The starting design was a 76-residue minibinder of two helices, set against a TNase-like domain-containing protein from Betaproteobacteria.

Target sequence: MKHSFRKAVTLYATLLFAFGLAAPGLAQQRAATGPVTGVSDGDTFYMVIDGERVRLRLAQIDAPEKAQPFGRRAEQSLRDLIGKRKVTVTWAQADQYGRPVVQVEADGLNINAEQVRRGFAWAWPRYVTDPRLFDLQAEARAERRGLWADPNPVEPWVWRQVQKNRPR

Starting binder sequence: SIRREIRRVKRRIRFLVRYMQQVRARIQAKQDEYERKGGKTDKDREIAAYLKRLEDAIEAELLIALDELAKLKAAL

Structure prediction before any mutation:
Amino acid sequence: MKHSFRKAVTLYATLLFAFGLAAPGLAQQRAATGPVTGVSDGDTFYMVIDGERVRLRLAQIDAPEKAQPFGRRAEQSLRDLIGKRKVTVTWAQADQYGRPVVQVEADGLNINAEQVRRGFAWAWPRYVTDPRLFDLQAEARAERRGLWADPNPVEPWVWRQVQKNRPR
Amino acid sequence: SIRREIRRVKRRIRFLVRYMQQVRARIQAKQDEYERKGGKTDKDREIAAYLKRLEDAIEAELLIALDELAKLKAAL
């Protein structure tokens, strides 16, 4: 049974490649290095790319919204990590608002992971591609870091849904 | 042992993450196709609904596994 399963998985990947189909996650990466010019919240910031100021979204993570508990602290954490610095960003896609969805590195530090490790962002289950982010989240939760000091924290994607449905 | 269960749950999480990546890549490929051809057929809508249900099911399984991981780590 296990041998047959592994052969089937291997054959599937081989057939995709043989027919010129890219395996999921092999999309072309773009990269840029440039100065950070502003931080909007705990997962959104601005930098200069090719002479233009671009709004960027941190990949795989979701920070508390500005109006949400820990929202301002999450913003400050990102500002402390990348504010007034040059960063290197990599991405393959933009979101529905046209923001590049980026992995961020500053001085050898993985900034997306650091926001999770500090307890100022969630690893976003729908979008996570590096499962180590869940280990970092579990660590932050066990140590009651940042947003995990709250015994009943609300996921930002749930918070946004509740706010959209709030009566006027 | 608790550590053995943590390793089992971490393996399931890695599998679910990879499976989600595959499903989301297919969703994106279909969205690109719709934009290129200028619309959706009824068949396309059925496929999109199926992929959305699959995405939601994987997310639900992932949330269950993450809750289990948190409980196991708290017991260490």

On the binder's first helix, I13, R14, V17, Q21 and R24 lay along the target surface between R126 and F134, and K10 paired with target D135. On the second, E55, D56 and E59 formed salt bridges with target R126, while L62 and L66 met target F134. All structures and binding effects described here were computed rather than measured. Residues below belong to the binder unless marked as the target's.

The first variant, Y19->M, replaced a tyrosine that had no consistent contact with the target. Predicted binding was improved, and this became the current lead. The pose shifted, with M19 resting against target A8 and Y12. A slimmer, flexible side chain may have fitted more easily beside this N-terminal helix of the target.

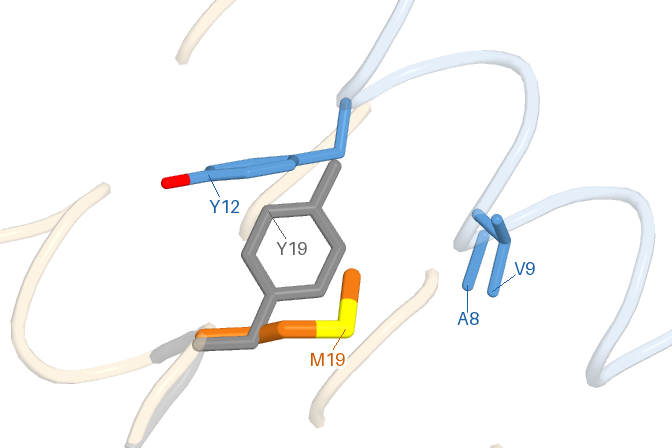
Y19->M near target A8, V9 and Y12, with the old binder laid onto the new pose (old side chain gray, new orange, target residues blue). These views use one predicted model apiece and draw its polar contacts as dashes; only those that persist from model to model count as bonds in the text.

Q21->K + Q22->M + E59->Q altered two glutamines that touched target T129 and Y12, respectively, and a glutamate paired with target R126. Predicted affinity was far lower, and the binder could not be placed reliably. Removing an acid and adding a base near R126 may have been unfavorable, though no swap was isolated.

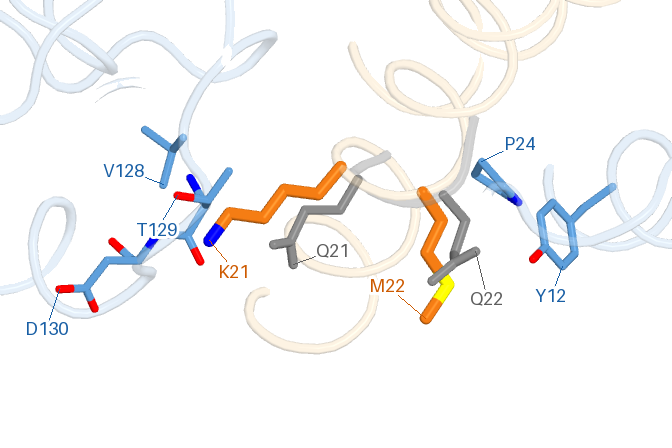
Q22->M and Q21->K laid onto the earlier pose, with target Y12, P24 and T129.

K52->W removed a positive charge from the vicinity of target R126. Predicted binding was essentially unchanged, so the lead was retained. The tryptophan found no lasting partner, and any relief of repulsion apparently mattered little.

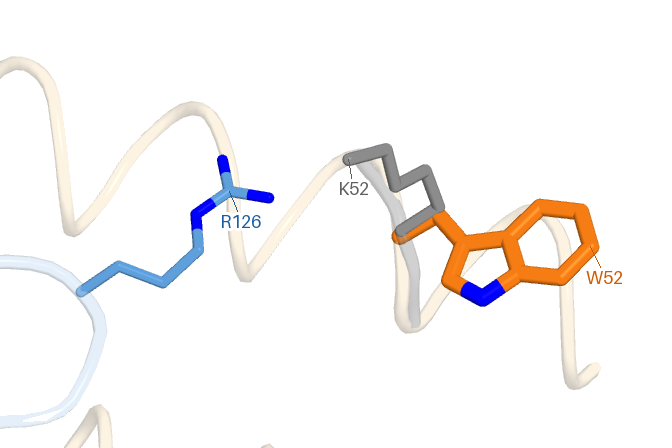
K52->W beside target R126.

In A25->G + A29->R + E59->A, the original alanines touched target P24, A29 only faintly, and the glutamate bridged to target R126. The combination was predicted to be severely damaging. No dependable pose emerged. Loss of the salt bridge was again a candidate cause, as was a helix-weakening glycine.

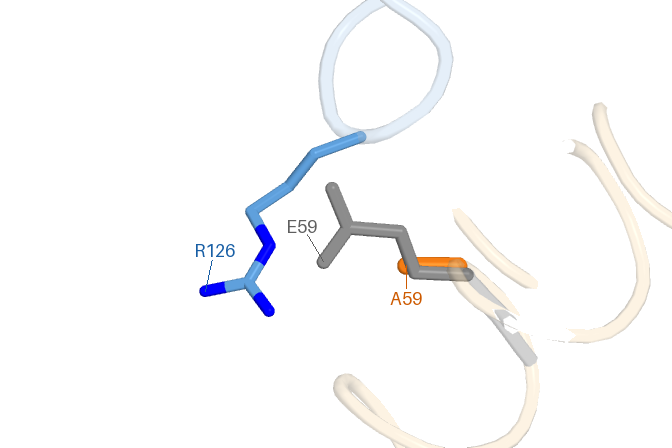
E59->A laid onto the earlier pose, with target R126.

F15->I + L62->M + A70->Y changed residues that contacted target F5, contacted target P125 and grazed target R141, respectively. Predicted affinity was higher, and all three swaps were carried forward. I15 stayed on target F5, M62 spanned target P125 and F134, and Y70 lay against target A138 and R141. V17 also gained contacts with target V128 and F134, and R24 hydrogen-bonded to the backbone of target R126. Fuller coverage of this surface probably helped, although the credit could not be divided.

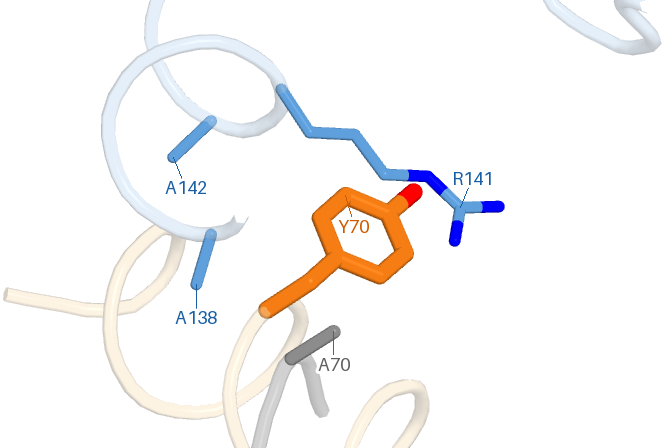
A70->Y with target A138, R141 and A142.

R26->Y + L54->P + Y70->R involved an arginine on target L21, a leucine against target L11, Y12 and L15, and the tyrosine on target A138 and R141. Predicted binding was sharply reduced, with no trustworthy placement of the binder. Proline could have broken the second helix, and R70 could have repelled target R141.

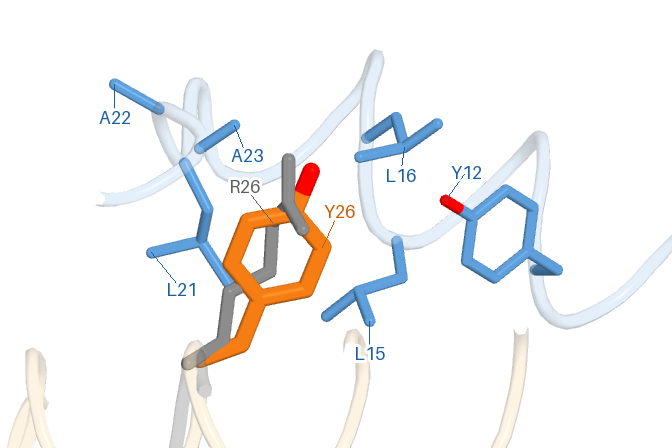
R26->Y laid onto the earlier pose, with target L15, L16 and L21.

L66->R exchanged a leucine that leaned on target F134. This single swap was predicted to be highly damaging. The model settled on no clear binding mode, suggesting that a long, charged side chain could not be accommodated in this largely nonpolar spot.

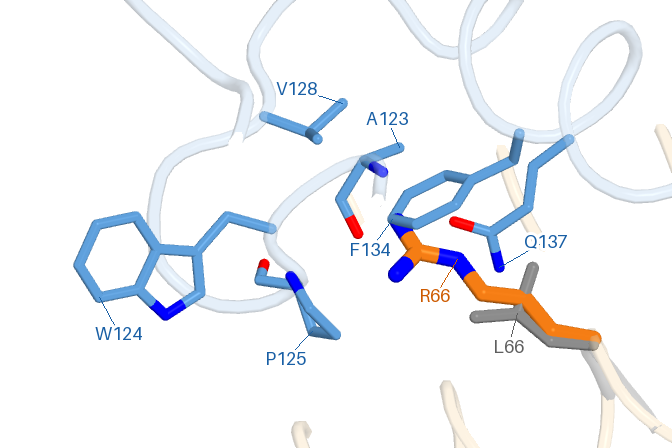
L66->R laid onto the earlier pose, with target P125, F134 and Q137.

Q22->I + Y50->N + E61->H addressed the target's N-terminal region. Q22 touched target Y12, Y50 covered target L11, T14, L15 and F19 and hydrogen-bonded to the L11 backbone, and E61 touched target F5 and hydrogen-bonded to target S4. The set was predicted to be tolerated, without displacing the lead. I22 added target L16, A23 and P24, N50 only brushed target F19, and H61 met target S4 and A8. Either gains offset losses, or these contacts counted for little.

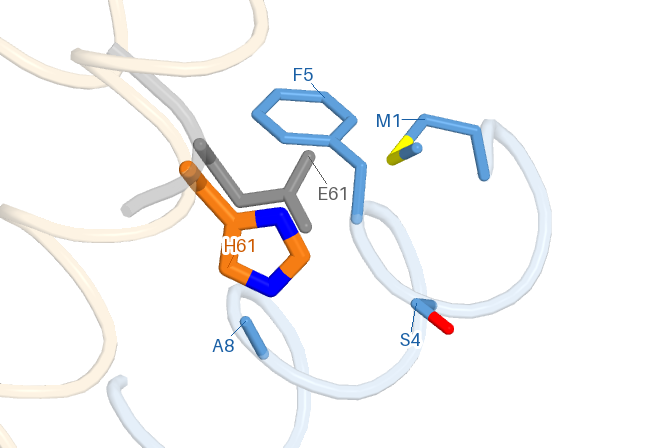
E61->H with target S4, F5 and A8.

A25->H + E59->F + D67->E replaced an alanine on target P24, the glutamate paired with target R126, and an aspartate just reaching target R141. Predicted affinity was lower. H25 remained on target P24, F59 lay against target P125 and R126, and E67 formed a salt bridge with target R141. These contacts may not have compensated for the missing acid at position 59.

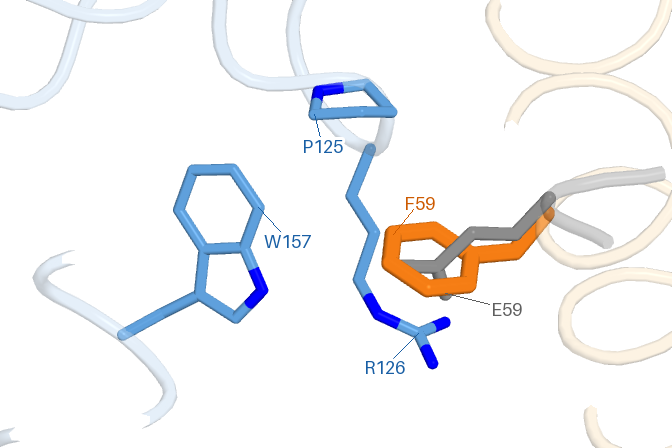
E59->F with target P125, R126 and W157.

In R24->M + K30->L + L63->M, the arginine had hydrogen-bonded to target Y127 and the backbone of target R126, while K30 and L63 skimmed target L21 and P125, respectively. Predicted binding was about the same, and the lead stood. M24 touched only target Y127, L30 had no regular partner, M63 grazed target P125 and E155, and D56 lost its salt bridge. Removing a positive charge near target R126 may have offset the lost bonds.

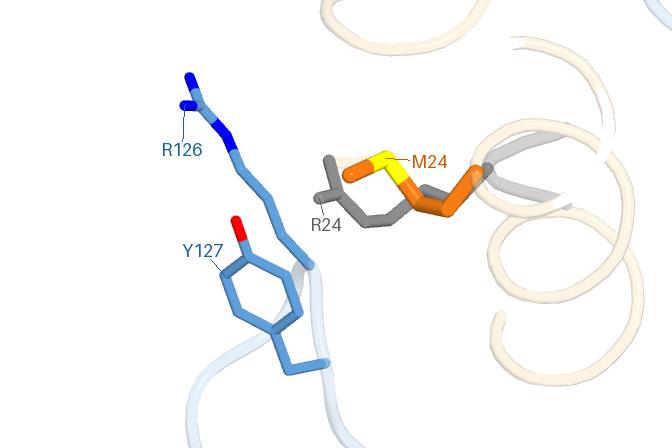
R24->M with target R126 and Y127.

R12->I + R26->I + Y70->F changed arginines on target F5 and L21, respectively, and the tyrosine on target A138 and R141. The variant was predicted to be damaging. I12 kept target F5, I26 moved to target L15, and F70 retained only target R141. Since L69 also left target A138, looser packing there may have contributed.

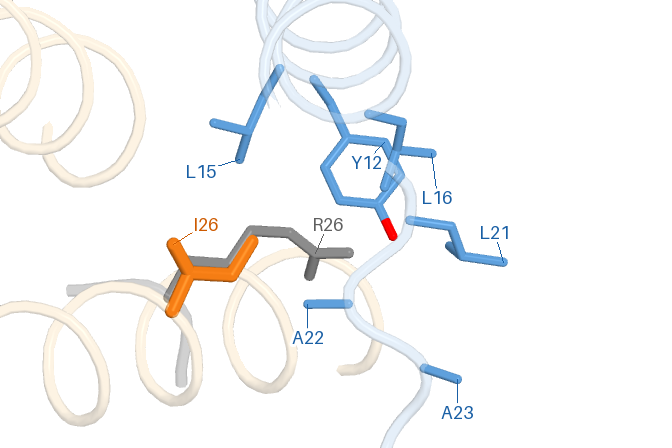
R26->I with target L15, L16 and L21.

R24->K + R26->I + Y70->F combined the same swaps at the target L21 and A138/R141 contacts with a change to the arginine bonded to target R126 and Y127. Predicted binding was reduced. K24 kept the backbone hydrogen bond but not the one to target Y127, I26 met target L15 and F19, and F70 met target R141 and A142. Despite a new D67 salt bridge, several contacts lapsed, including V17 with target F134. The repeated decline cast suspicion on I26 or F70 without separating them.

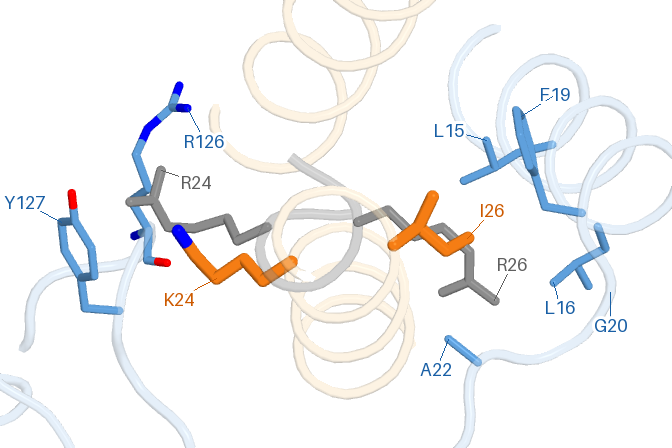
R26->I and R24->K with target L15, F19, R126 and Y127.

I13->Y + R14->Y + Y70->L altered residues resting on target F134, P131 and A138/R141, respectively. Predicted affinity was much lower, and the pose became uncertain. Two adjacent aromatic rings may have crowded the surface around target P131 and F134, though L70 could have shared the blame.

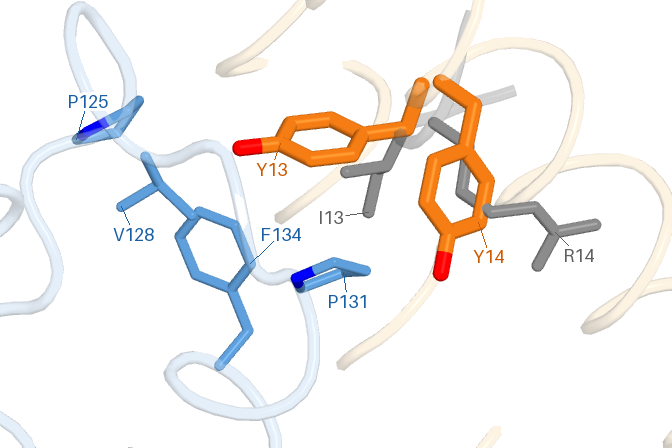
I13->Y and R14->Y laid onto the earlier pose, with target P131 and F134.

R26->W replaced only the arginine beside target L21. Predicted binding was reduced. The tryptophan reached target L16 as well as L21, but M19 lost target A8 and Y70 lost target A138. A hydrophobic residue here may have favored local contacts at the expense of the overall fit, which would also be consistent with the earlier variants at this position.

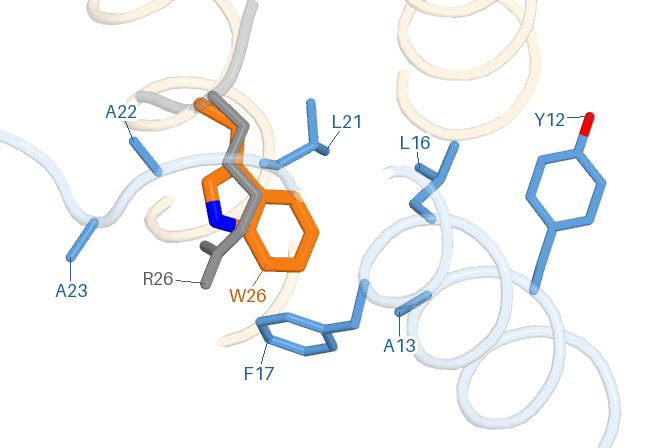
R26->W with target Y12, L16 and L21.

K73->H exchanged a lysine that paired with target D135 and touched target A138. The swap was predicted to be tolerated but was not adopted. H73 kept only the A138 contact, R24 lost its hydrogen bonds, and L63 and L66 settled against target P125. The salt bridge thus appeared dispensable.

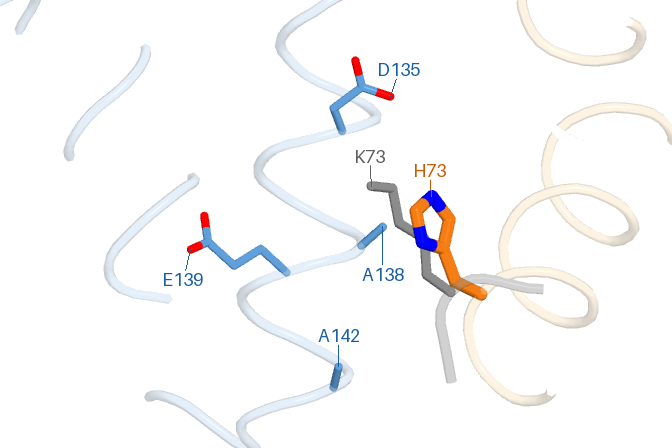
K73->H with target D135, A138 and E139.

Y50->F + R53->A + L66->S changed the tyrosine bonded to the target L11 backbone and lying on that region, an arginine without a stable partner, and the leucine on target F134. The combination was predicted to be advantageous and became the current lead. Neither F50 nor A53 held a persistent contact. S66 stayed against target F134 and hydrogen-bonded to target Q137, while D67 gained a salt bridge with target R141. Unlike arginine, serine may have been small enough to fit while offering a polar bond, but its contribution was not isolated.

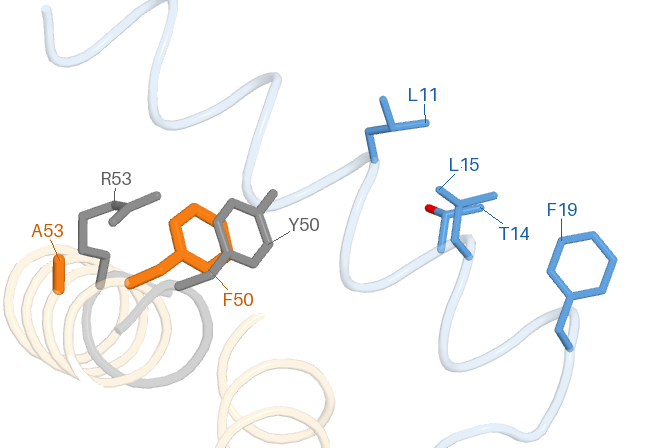
Y50->F and R53->A with target L11, T14, L15 and F19.

This variant was the best overall, with a confidently modelled interface and far higher predicted affinity than the starting design. It carried F15->I + Y19->M + Y50->F + R53->A + L62->M + L66->S + A70->Y.

Final binder sequence: SIRREIRRVKRRIRILVRMMQQVRARIQAKQDEYERKGGKTDKDREIAAFLKALEDAIEAEMLIASDELYKLKAAL

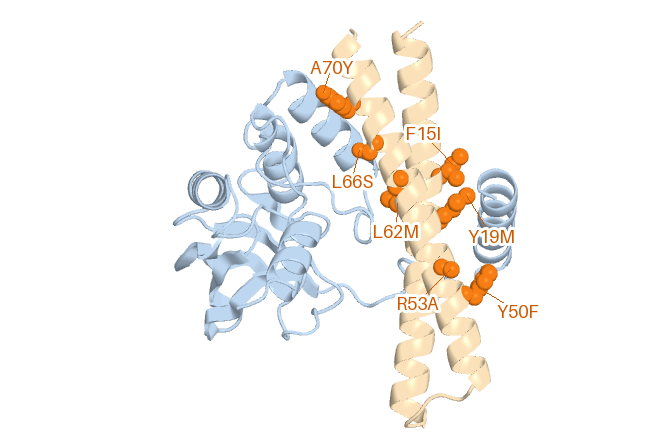
The final complex, with the target pale blue, the binder pale orange and changed side chains as orange spheres.

Overall, the predictions favored a binder that covered target P125 to A142 with both helices. Nonpolar I13, V17 and M62 gathered around target F134, and acidic E55, D56 and E59 surrounded target R126. Every variant lacking E59 had lower predicted affinity, although each carried other swaps. K10 and D67 supplied opposite charges for target D135 and R141. The preferred design had a small polar residue at 66 near target Q137, tyrosine at 70 over target A138 and R141, and methionine at 19 against the target's N-terminal helix.

Positions 52 and 73 accepted the swaps tested. The predictions argued directly against arginine at 66 and tryptophan at 26. On evidence from combined swaps only, they also discouraged aromatic rings at 13 and 14, glycine or proline within the helices, and replacing Y70.